A minibinder against endoribonuclease YbeY

The starting design was a 70-residue minibinder that lay against endoribonuclease YbeY with three strands, two helices and the loop between those helices.

Target sequence: MVRKVYCLYCQVFIILVQNILQKKKMINLVVSNTKDGYQYDTQSIKDLCELVLKDSIYESISLNIIFCDDHHLSTLKAKYFNEDVLTDVLAFPIQNDTILESEIYISYDRALANSKEFNVSMNNELVRLIVHGLLHLLGYRDNNQKSKQIMFDKQEAIVENCNIRIV

Starting binder: MKLKLKNGAVAYDPEEERFYFYASPDGELLKEISLKEFLRLFQKWAIENGLSFSPENFLEYLEEFHEEQQ

Here is the predicted structure of the unmutated complex.
């Protein structure tokens, strides 16, 4: 990170900026699933969401995280995105001013398959998918090489440092 | 009242929640913008450049935004 030196800046203005950026946010999280038997700790998911979403402009966030299978997610993708491609996560933002209302669909079964394929814990894979969806809601994109790298770097820094156990 | 920028100044009115950008500390008004709109632009800029939501980056964006108004 390159530090910038601002000579003769008013201390009151710096404090103002700090207060603007540190404003407490209201986050309401509902976690649900389309199938019985999915294991997760809802409070840990809420803690993860708060960690990721603290770096945002939103004053109020209402988020529904929905665990489902690959078929359900593929059906949503085909219906709303006109593609027949398996995916790990879909996010549907509803509002965009200072109030964020959204749904994130995550394939629990795809997370399990990925954990086995890449020899990573189920916990790390679920955290990764949730963070991926949250970053999309914040405005991160992966539609070109530069944005893809920026999003990946942010995602992996969170996964490595969050120390949150969902499962 | 006003924060001196590299090539101008900015003031913030907390009652109106608006920023006012000037050509110099005593110069003409170039642009005014609400806090909410400015924050939206800051977030977009920060994400596009891989930058954190920090006071240092906020101050940098005040400079960037001001330069765009000239």
């Amino acid at each position: 990170m390159v530090r910038k030196v601002y000579c003769l800046y008013c201390q009151v203005f710096i404090i103002l900026v700090q207060n603007i950026l540190q404003k407490k946010k209201m986050i309401n999280l509902v976690v649900s699933n389309t199938k019985d038997g999915y294991q997760y700790d809802t409070q840990s998911i809420k803690d993860l969401c708060e960690l990721v979403l603290k770096d945002s402009i939103y004053e109020s966030i209402s988020l529904n995280i929905i665990f489902c299978d690959d078929h359900h997610l593929s059906t949503l993708k085909a219906k709303y995105f006109n593609e027949d491609v398996l995916t790990d996560v879909l996010a549907f933002p509803i509002q965009n001013d200072t109030i964020l209302e959204s749904e994130i669909y995550i394939s629990y079964d795809r997370a399990l398959a990925n954990s086995k394929e890449f020899n990573v814990s189920m916990n790390n894979e679920l955290v990764r998918l949730i963070v991926h969806g949250l970053l999309h809601l914040l405005g991160y994109r992966d539609n070109n090489q530069k944005s893809k790298q920026i999003m990946f770097d942010k995602q992996e820094a969170i996964v490595e440092n969050c120390n949150i156990r969902i499962v | 009242m006003k924060l001196k920028l590299k090539n101008g100044a900015v003031a913030y009115d907390p009652e109106e929640e608006r920023f006012y950008f000037y050509a110099s500390p005593d110069g003409e008004l170039l642009k005014e913008i609400s806090l909410k709109e400015f924050l939206r632009l800051f977030q977009k800029w920060a994400i596009e450049n891989g930058l954190s939501f920090s006071p240092e980056n906020f101050l940098e964006y005040l400079e960037e935004f001001h330069e765009e108004q000239q």

All structures and outcomes here come from computational prediction, and none was measured.

The binder's strands covered a hydrophobic helix of the target, with L3, Y12 and F19 gathered around target F13. From binder helix 1, L35 and L39 met target I20, while L39, R40 and Q43 lay against target I57. Binder Q43 also hydrogen-bonded to the backbone of target I57 and L138, and binder I47 rested on target G139 and Y140. In the binder's loop, F53 sat over target L21, D55, S56 and I57, and helix 2 ran back along target L21, Q18, V17 and F13. Each candidate was made from and compared with the parent sequence, meaning the best design up to that point.

1. F42G, in binder helix 1, lowered predicted affinity. The phenylalanine had only grazed target L21, yet with glycine the binder could not be placed reliably. So marginal a contact explains little. More likely the ring supported the binder's own core, and glycine may also have loosened the helix.

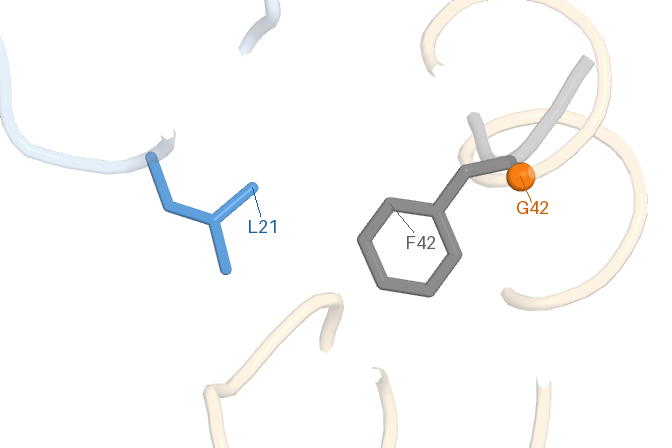
Binder F42G beside target L21, with the old side chain in gray, the new residue in orange and the target's residues in blue. The close-ups each come from a single predicted structure, whose polar contacts are dashed; the text follows the consensus of the predictions, so the two can differ.

2. Q43W, I47E and F53R together brought a large predicted loss. The substitutions replaced the glutamine bonded to the target backbone with a bulky ring, and put charges where hydrophobic side chains had covered target G139, Y140, L21 and I57. No dependable binding mode emerged, and any of the three could have been responsible.

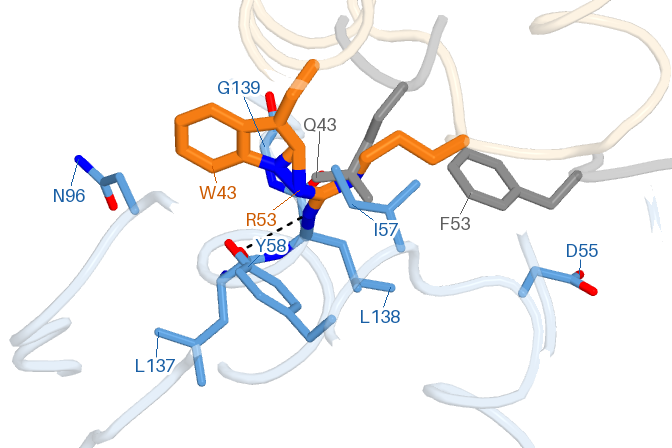
Binder Q43W and F53R among target D55, I57, Y58, L138 and G139.

3. With L3F, S54T and P55T, predicted binding was greatly improved, and this candidate became the parent sequence. In strand 1, leucine had met only target F13, whereas phenylalanine covered V12 as well. Binder position 54 still just brushed target L21, and in helix 2, T55 lay on target V17 and Q18 where proline had met Q18 and L21. Binder L59 moved onto target F13, while binder Y12 left it and R40 eased off target I57. Broader coverage of the hydrophobic helix plausibly helped, though this candidate alone could not apportion the credit.

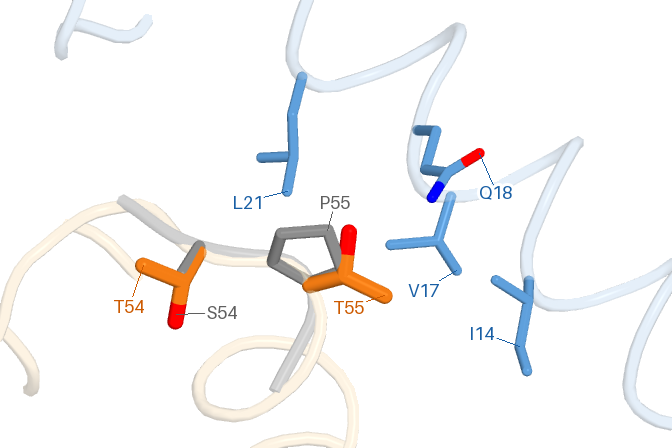
Binder P55T and S54T alongside target I14, V17, Q18 and L21.

4. The candidate carrying F3Y, I47K and S52R underperformed in silico by a wide margin. It added a hydroxyl to the ring lying on target V12 and F13, and a charge opposite target G139 and Y140; binder S52 had held no persistent contact. The resulting complex was too uncertain to interpret, but polar groups on those packing surfaces were a likely cost.

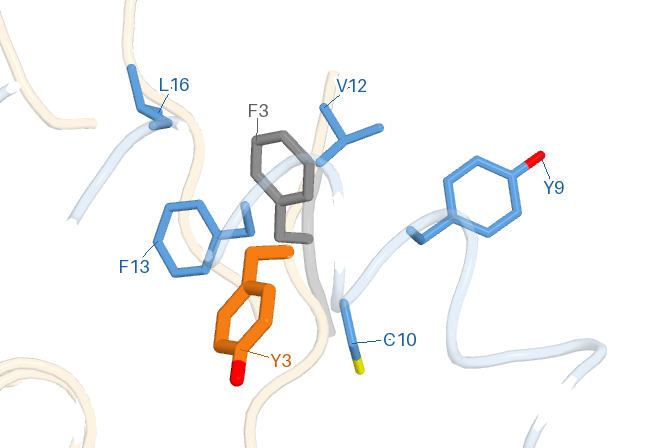
Binder F3Y laid onto the parent's pose, near target Y9, C10, V12, F13 and L16.

5. E17Y, in strand 3, made predicted affinity much lower. The glutamate had been at the edge of contact with target K23, and tyrosine found no stable partner. Losing a negative charge near that lysine may have mattered, although the contacts hardly account for the size of the effect.

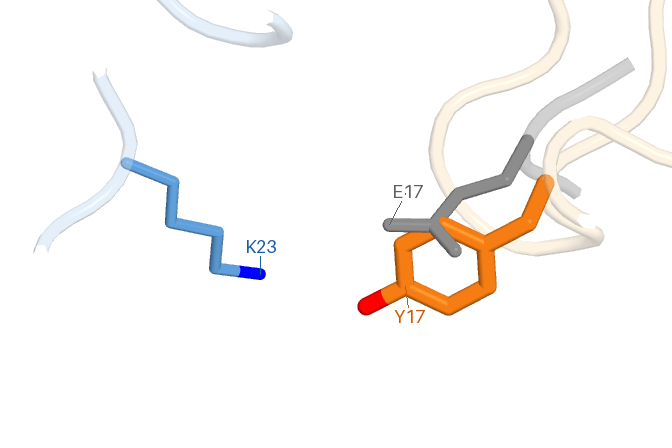
Binder E17Y and target K23.

6. V10G, E17D and K36P were expected to hurt considerably. Glycine gave up strand 2's packing against target F13, the shorter aspartate did not reach target K23, and proline met target D97 where lysine had met T98. Binder M1 settled on target V12 and F13 as binder F3 left V12. Glycine in a strand and proline in a helix could also have strained the fold.

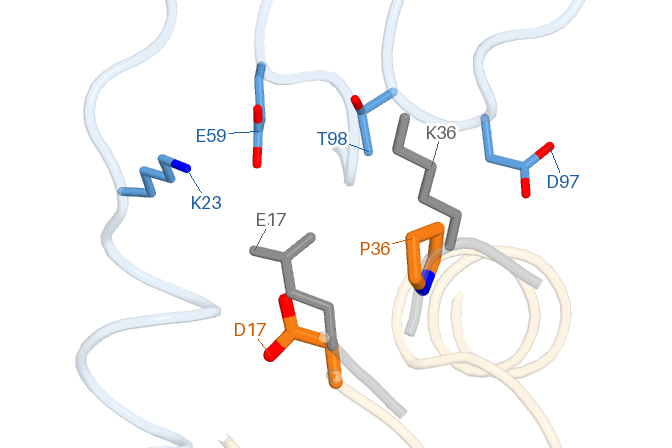
Binder K36P and E17D with target K23, E59, D97 and T98.

7. F3L, restoring the original leucine, reduced predicted binding. Leucine contacted target C10 and F13 but not V12, and binder L59 lost its hold on target F13. Binder M1 moved onto target V12, F13 and L16, apparently without compensating. This reversion isolated position 3 and indicated that phenylalanine had contributed to the gain in candidate 3.

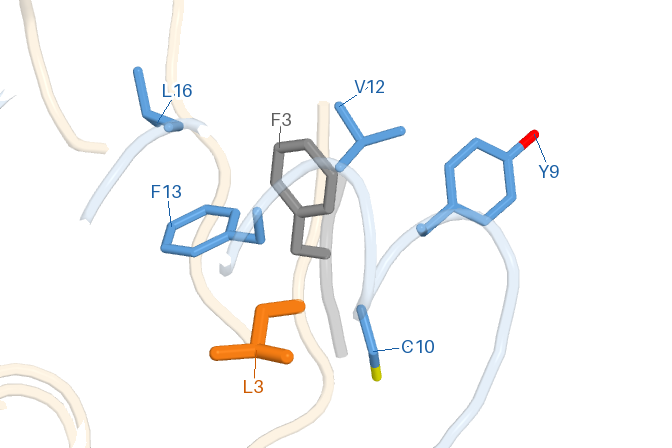
Binder F3L facing target Y9, C10, V12, F13 and L16.

8. F53L, in the loop between the helices, gave a predicted gain and was carried forward in the parent sequence. Leucine kept the packing against target D55 and S56 and relinquished I57, while its backbone formed a hydrogen bond to target D55. The smaller side chain probably let the loop settle close enough to make that bond.

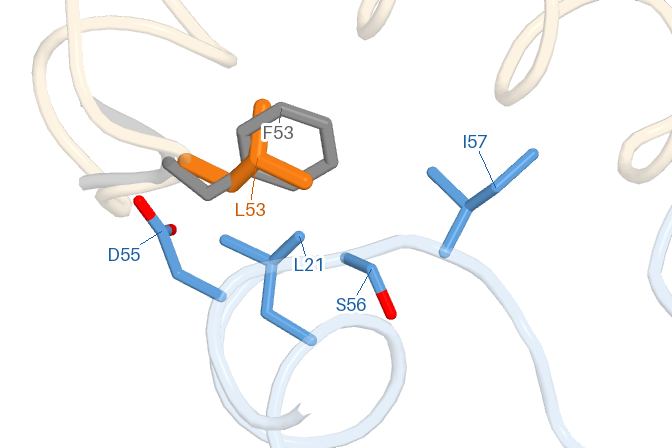
Binder F53L next to target L21, D55, S56 and I57.

9. Predicted affinity was far lower with F3H, E17R and E56F. The parent's F3 spanned target C10, V12 and F13, and the more polar histidine missed V12. Binder E17, by now in a salt bridge with target K23, gave way to a like charge beside that lysine, although the arginine did pair with target E59. At binder position 56, phenylalanine lost the packing on target V2 and V5. Each substitution therefore had a plausible cost.

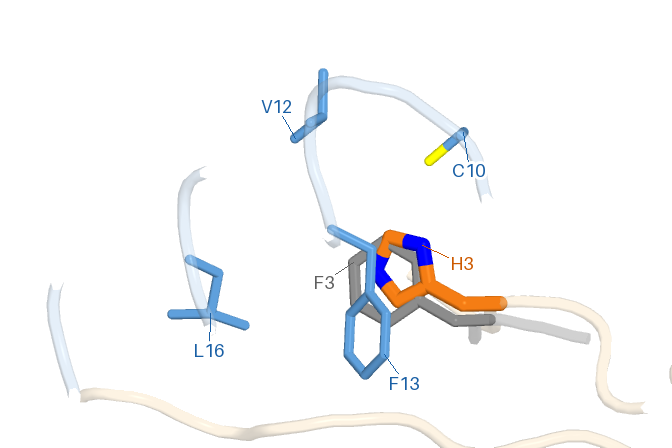
Binder F3H with target C10, V12, F13 and L16.

10. L39A alone produced a large predicted loss. This helix 1 leucine had bridged target I20 and I57, hydrophobic residues from a helix and a loop, and without it the binder had no convincing placement. Alanine was presumably too short to fill the space between them.

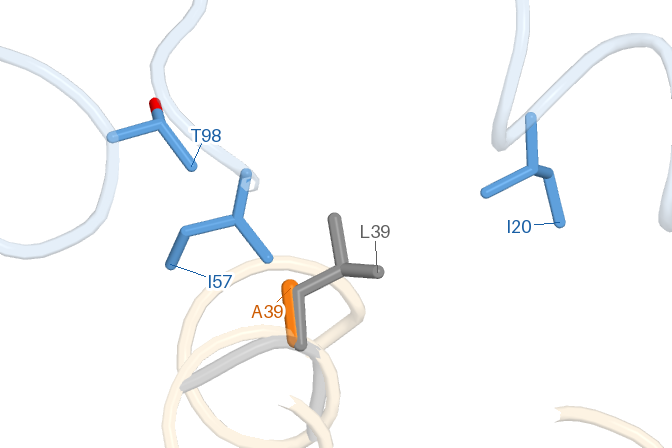
Binder L39A superimposed on the parent's pose, with target I20, I57 and T98.

11. E56I, in helix 2, underperformed in silico. Glutamate had lain against target V2 and V5, whereas isoleucine made no lasting contact, much like the phenylalanine in candidate 9. Hydrophobicity alone seemed insufficient here, and the flexible glutamate may better suit a position near the start of a helix.

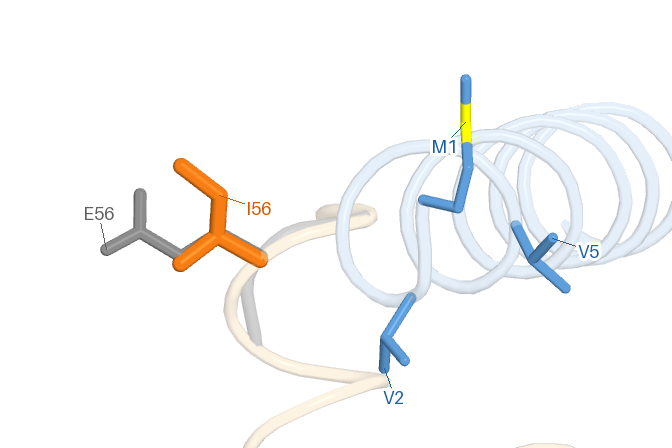
Binder E56I near target M1, V2 and V5.

12. F3L, now in the parent sequence containing L53, sharply reduced predicted binding. Leucine again missed target V12, and binder M1 again moved onto the patch. Helix 2 also suffered, with binder T55, E56 and L59 losing target Y6, V5 and Y9, respectively. The ring at position 3 thus appeared to help seat distant parts of the interface.

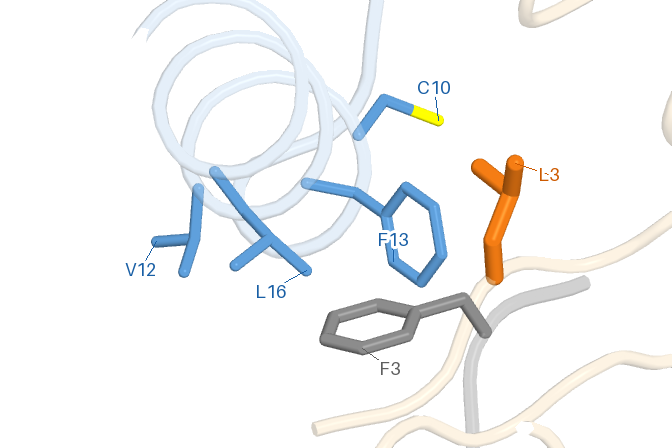
Binder F3L beside target C10, V12, F13 and L16.

13. The loop substitution S52H was expected to hurt. Serine had only skimmed target D55 and K154, and histidine hydrogen-bonded to both, so the contacts do not explain the result. One possibility is that the new bonds did not repay the cost of taking those polar groups out of water.

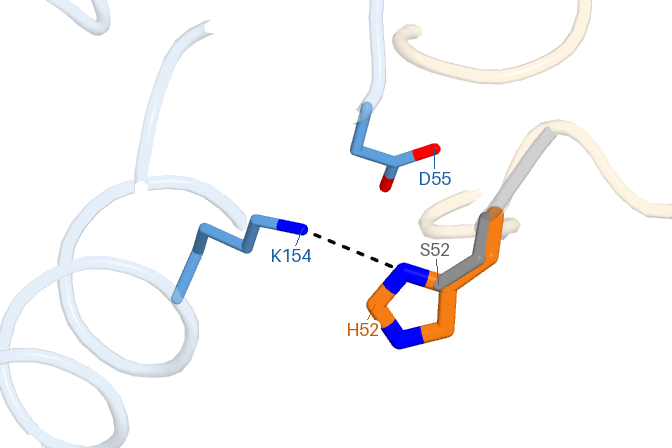
Binder S52H with target D55 and K154.

14. Y12F, I47L and L59I left predicted affinity much lower. Binder F12 still met target L16, and L47 added target L138 to G139 and Y140. However, binder L59 had covered target V5, Y6, Y9 and F13, while isoleucine merely grazed F13 and I14. Binder F3 also lost target V12, V10 lost target F13, and the loop's bond to target D55 disappeared. Altered branching at position 59 was the most visible suspect, but it was not tested alone.

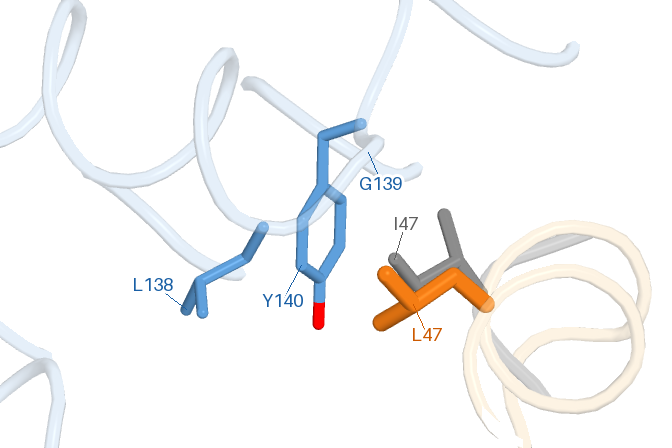
Binder I47L against target L138, G139 and Y140.

15. A large predicted loss followed Q43Y. Glutamine had linked the backbones of target I57 and L138, whereas tyrosine bonded to the backbone of target D55 and lay across D55, S56 and I57. Binder L39 lost target I57, and binder L53 lost both its bond to D55 and its packing on S56. The ring seemed to crowd its neighbours while abandoning the bridge that a slender amide could make.

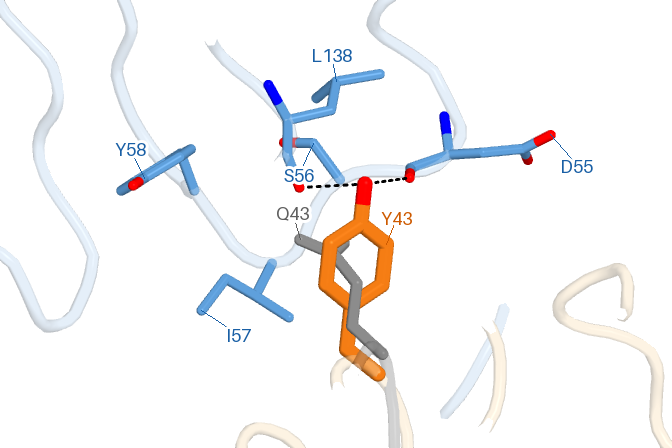
Binder Q43Y among target D55, S56, I57, Y58 and L138.

16. The combination of R40M, I47Q and L59E underperformed heavily in silico. Binder R40 had been peripheral to target I57, but I47 had covered target G139 and Y140, and L59 had occupied the largely aromatic patch around target Y6, Y9 and F13. No trustworthy arrangement was found. Burying a carboxylate in that patch would probably be costly, and the polar glutamine at 47 may have added to the penalty.

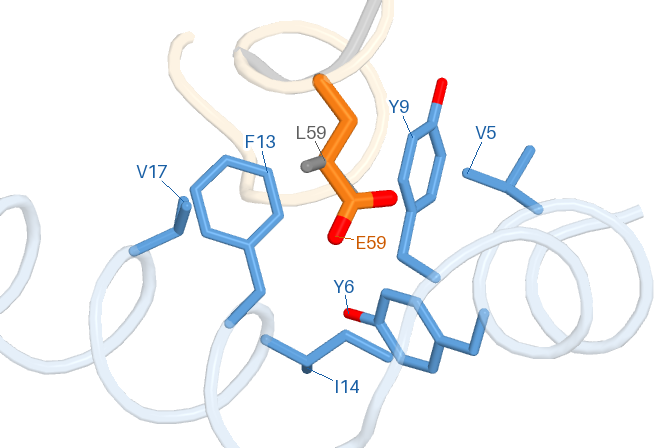
Binder L59E overlaid on the parent's pose, with target V5, Y6, Y9, F13, I14 and V17.

17. With F3M, predicted binding was reduced. Like leucine, methionine reached target C10 and F13 but left V12 to binder M1. Binder T55, E56 and L59 lost target Y6, V5 and F13, respectively. A flexible hydrophobic chain apparently could not stand in for the broad, flat phenyl ring.

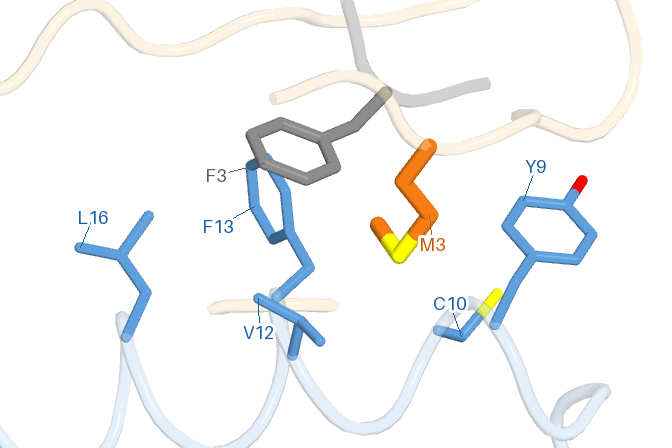
Binder F3M near target Y9, C10, V12, F13 and L16.

18. E17R, R40Q and T55S made predicted affinity far lower. Arginine again paired with target E59 while bringing positive charge close to target K23. Serine, lacking threonine's methyl group, lost target Y6 and only brushed V17, Q18 and L21. Binder Q40 gained packing on target I57, and binder K36 formed a salt bridge with target D97, but these additions evidently did not offset the losses.

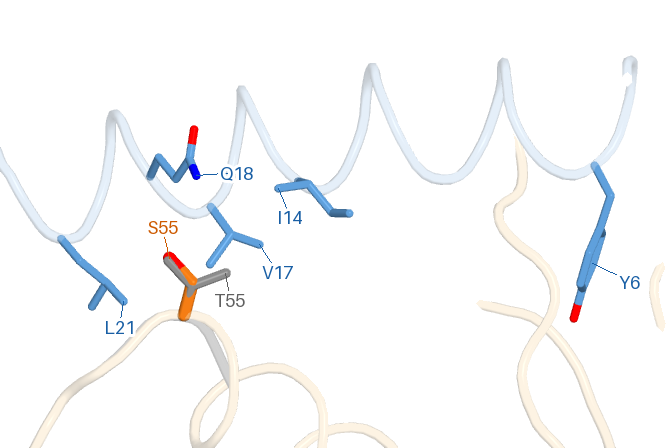
Binder T55S alongside target Y6, I14, V17, Q18 and L21.

The best design overall was candidate 8, which carried L3F, F53L, S54T and P55T. Its predicted binding was greatly improved over the start, and its interface was modelled with confidence.

Final binder: MKFKLKNGAVAYDPEEERFYFYASPDGELLKEISLKEFLRLFQKWAIENGLSLTTENFLEYLEEFHEEQQ

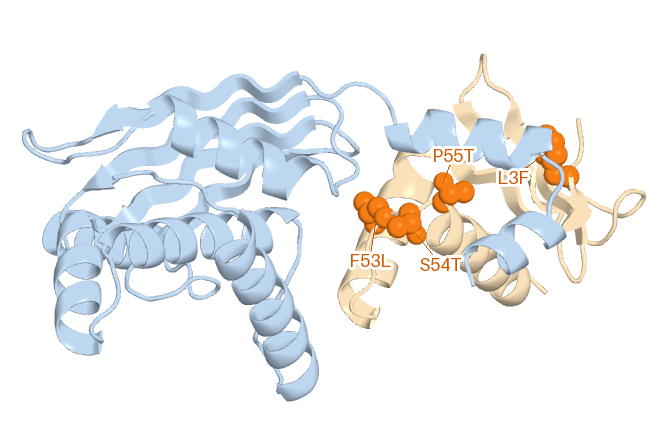
The final complex, with the target in pale blue, the binder in pale orange and the side chains that differ from the start as orange spheres.

The predictions favor a binder that closely covers the target's hydrophobic stretch from V2 to L21. Binder position 3 did best with phenylalanine across target C10, V12 and F13, since leucine and methionine each fell short as single substitutions. Binder V10, T55, F58, L59 and L62 completed that nonpolar packing, though none was varied alone, and glutamate was preferred to isoleucine at 56. Around target I57, the predictions favor a full-sized hydrophobic side chain at binder position 39, glutamine at 43 to bridge the target backbone, and leucine at 53, where the loop bonded to target D55. They also support keeping glutamate at 17 opposite target K23 and, less certainly, isoleucine at 47 over target G139 and Y140.

The changes to avoid, by these predictions, are truncating binder L39 or F42, introducing aromatic rings at 17, 43 or 52, and probably placing charges at 47 or 59. New hydrogen bonds and salt bridges did not by themselves bring higher predicted affinity, particularly where existing packing was lost.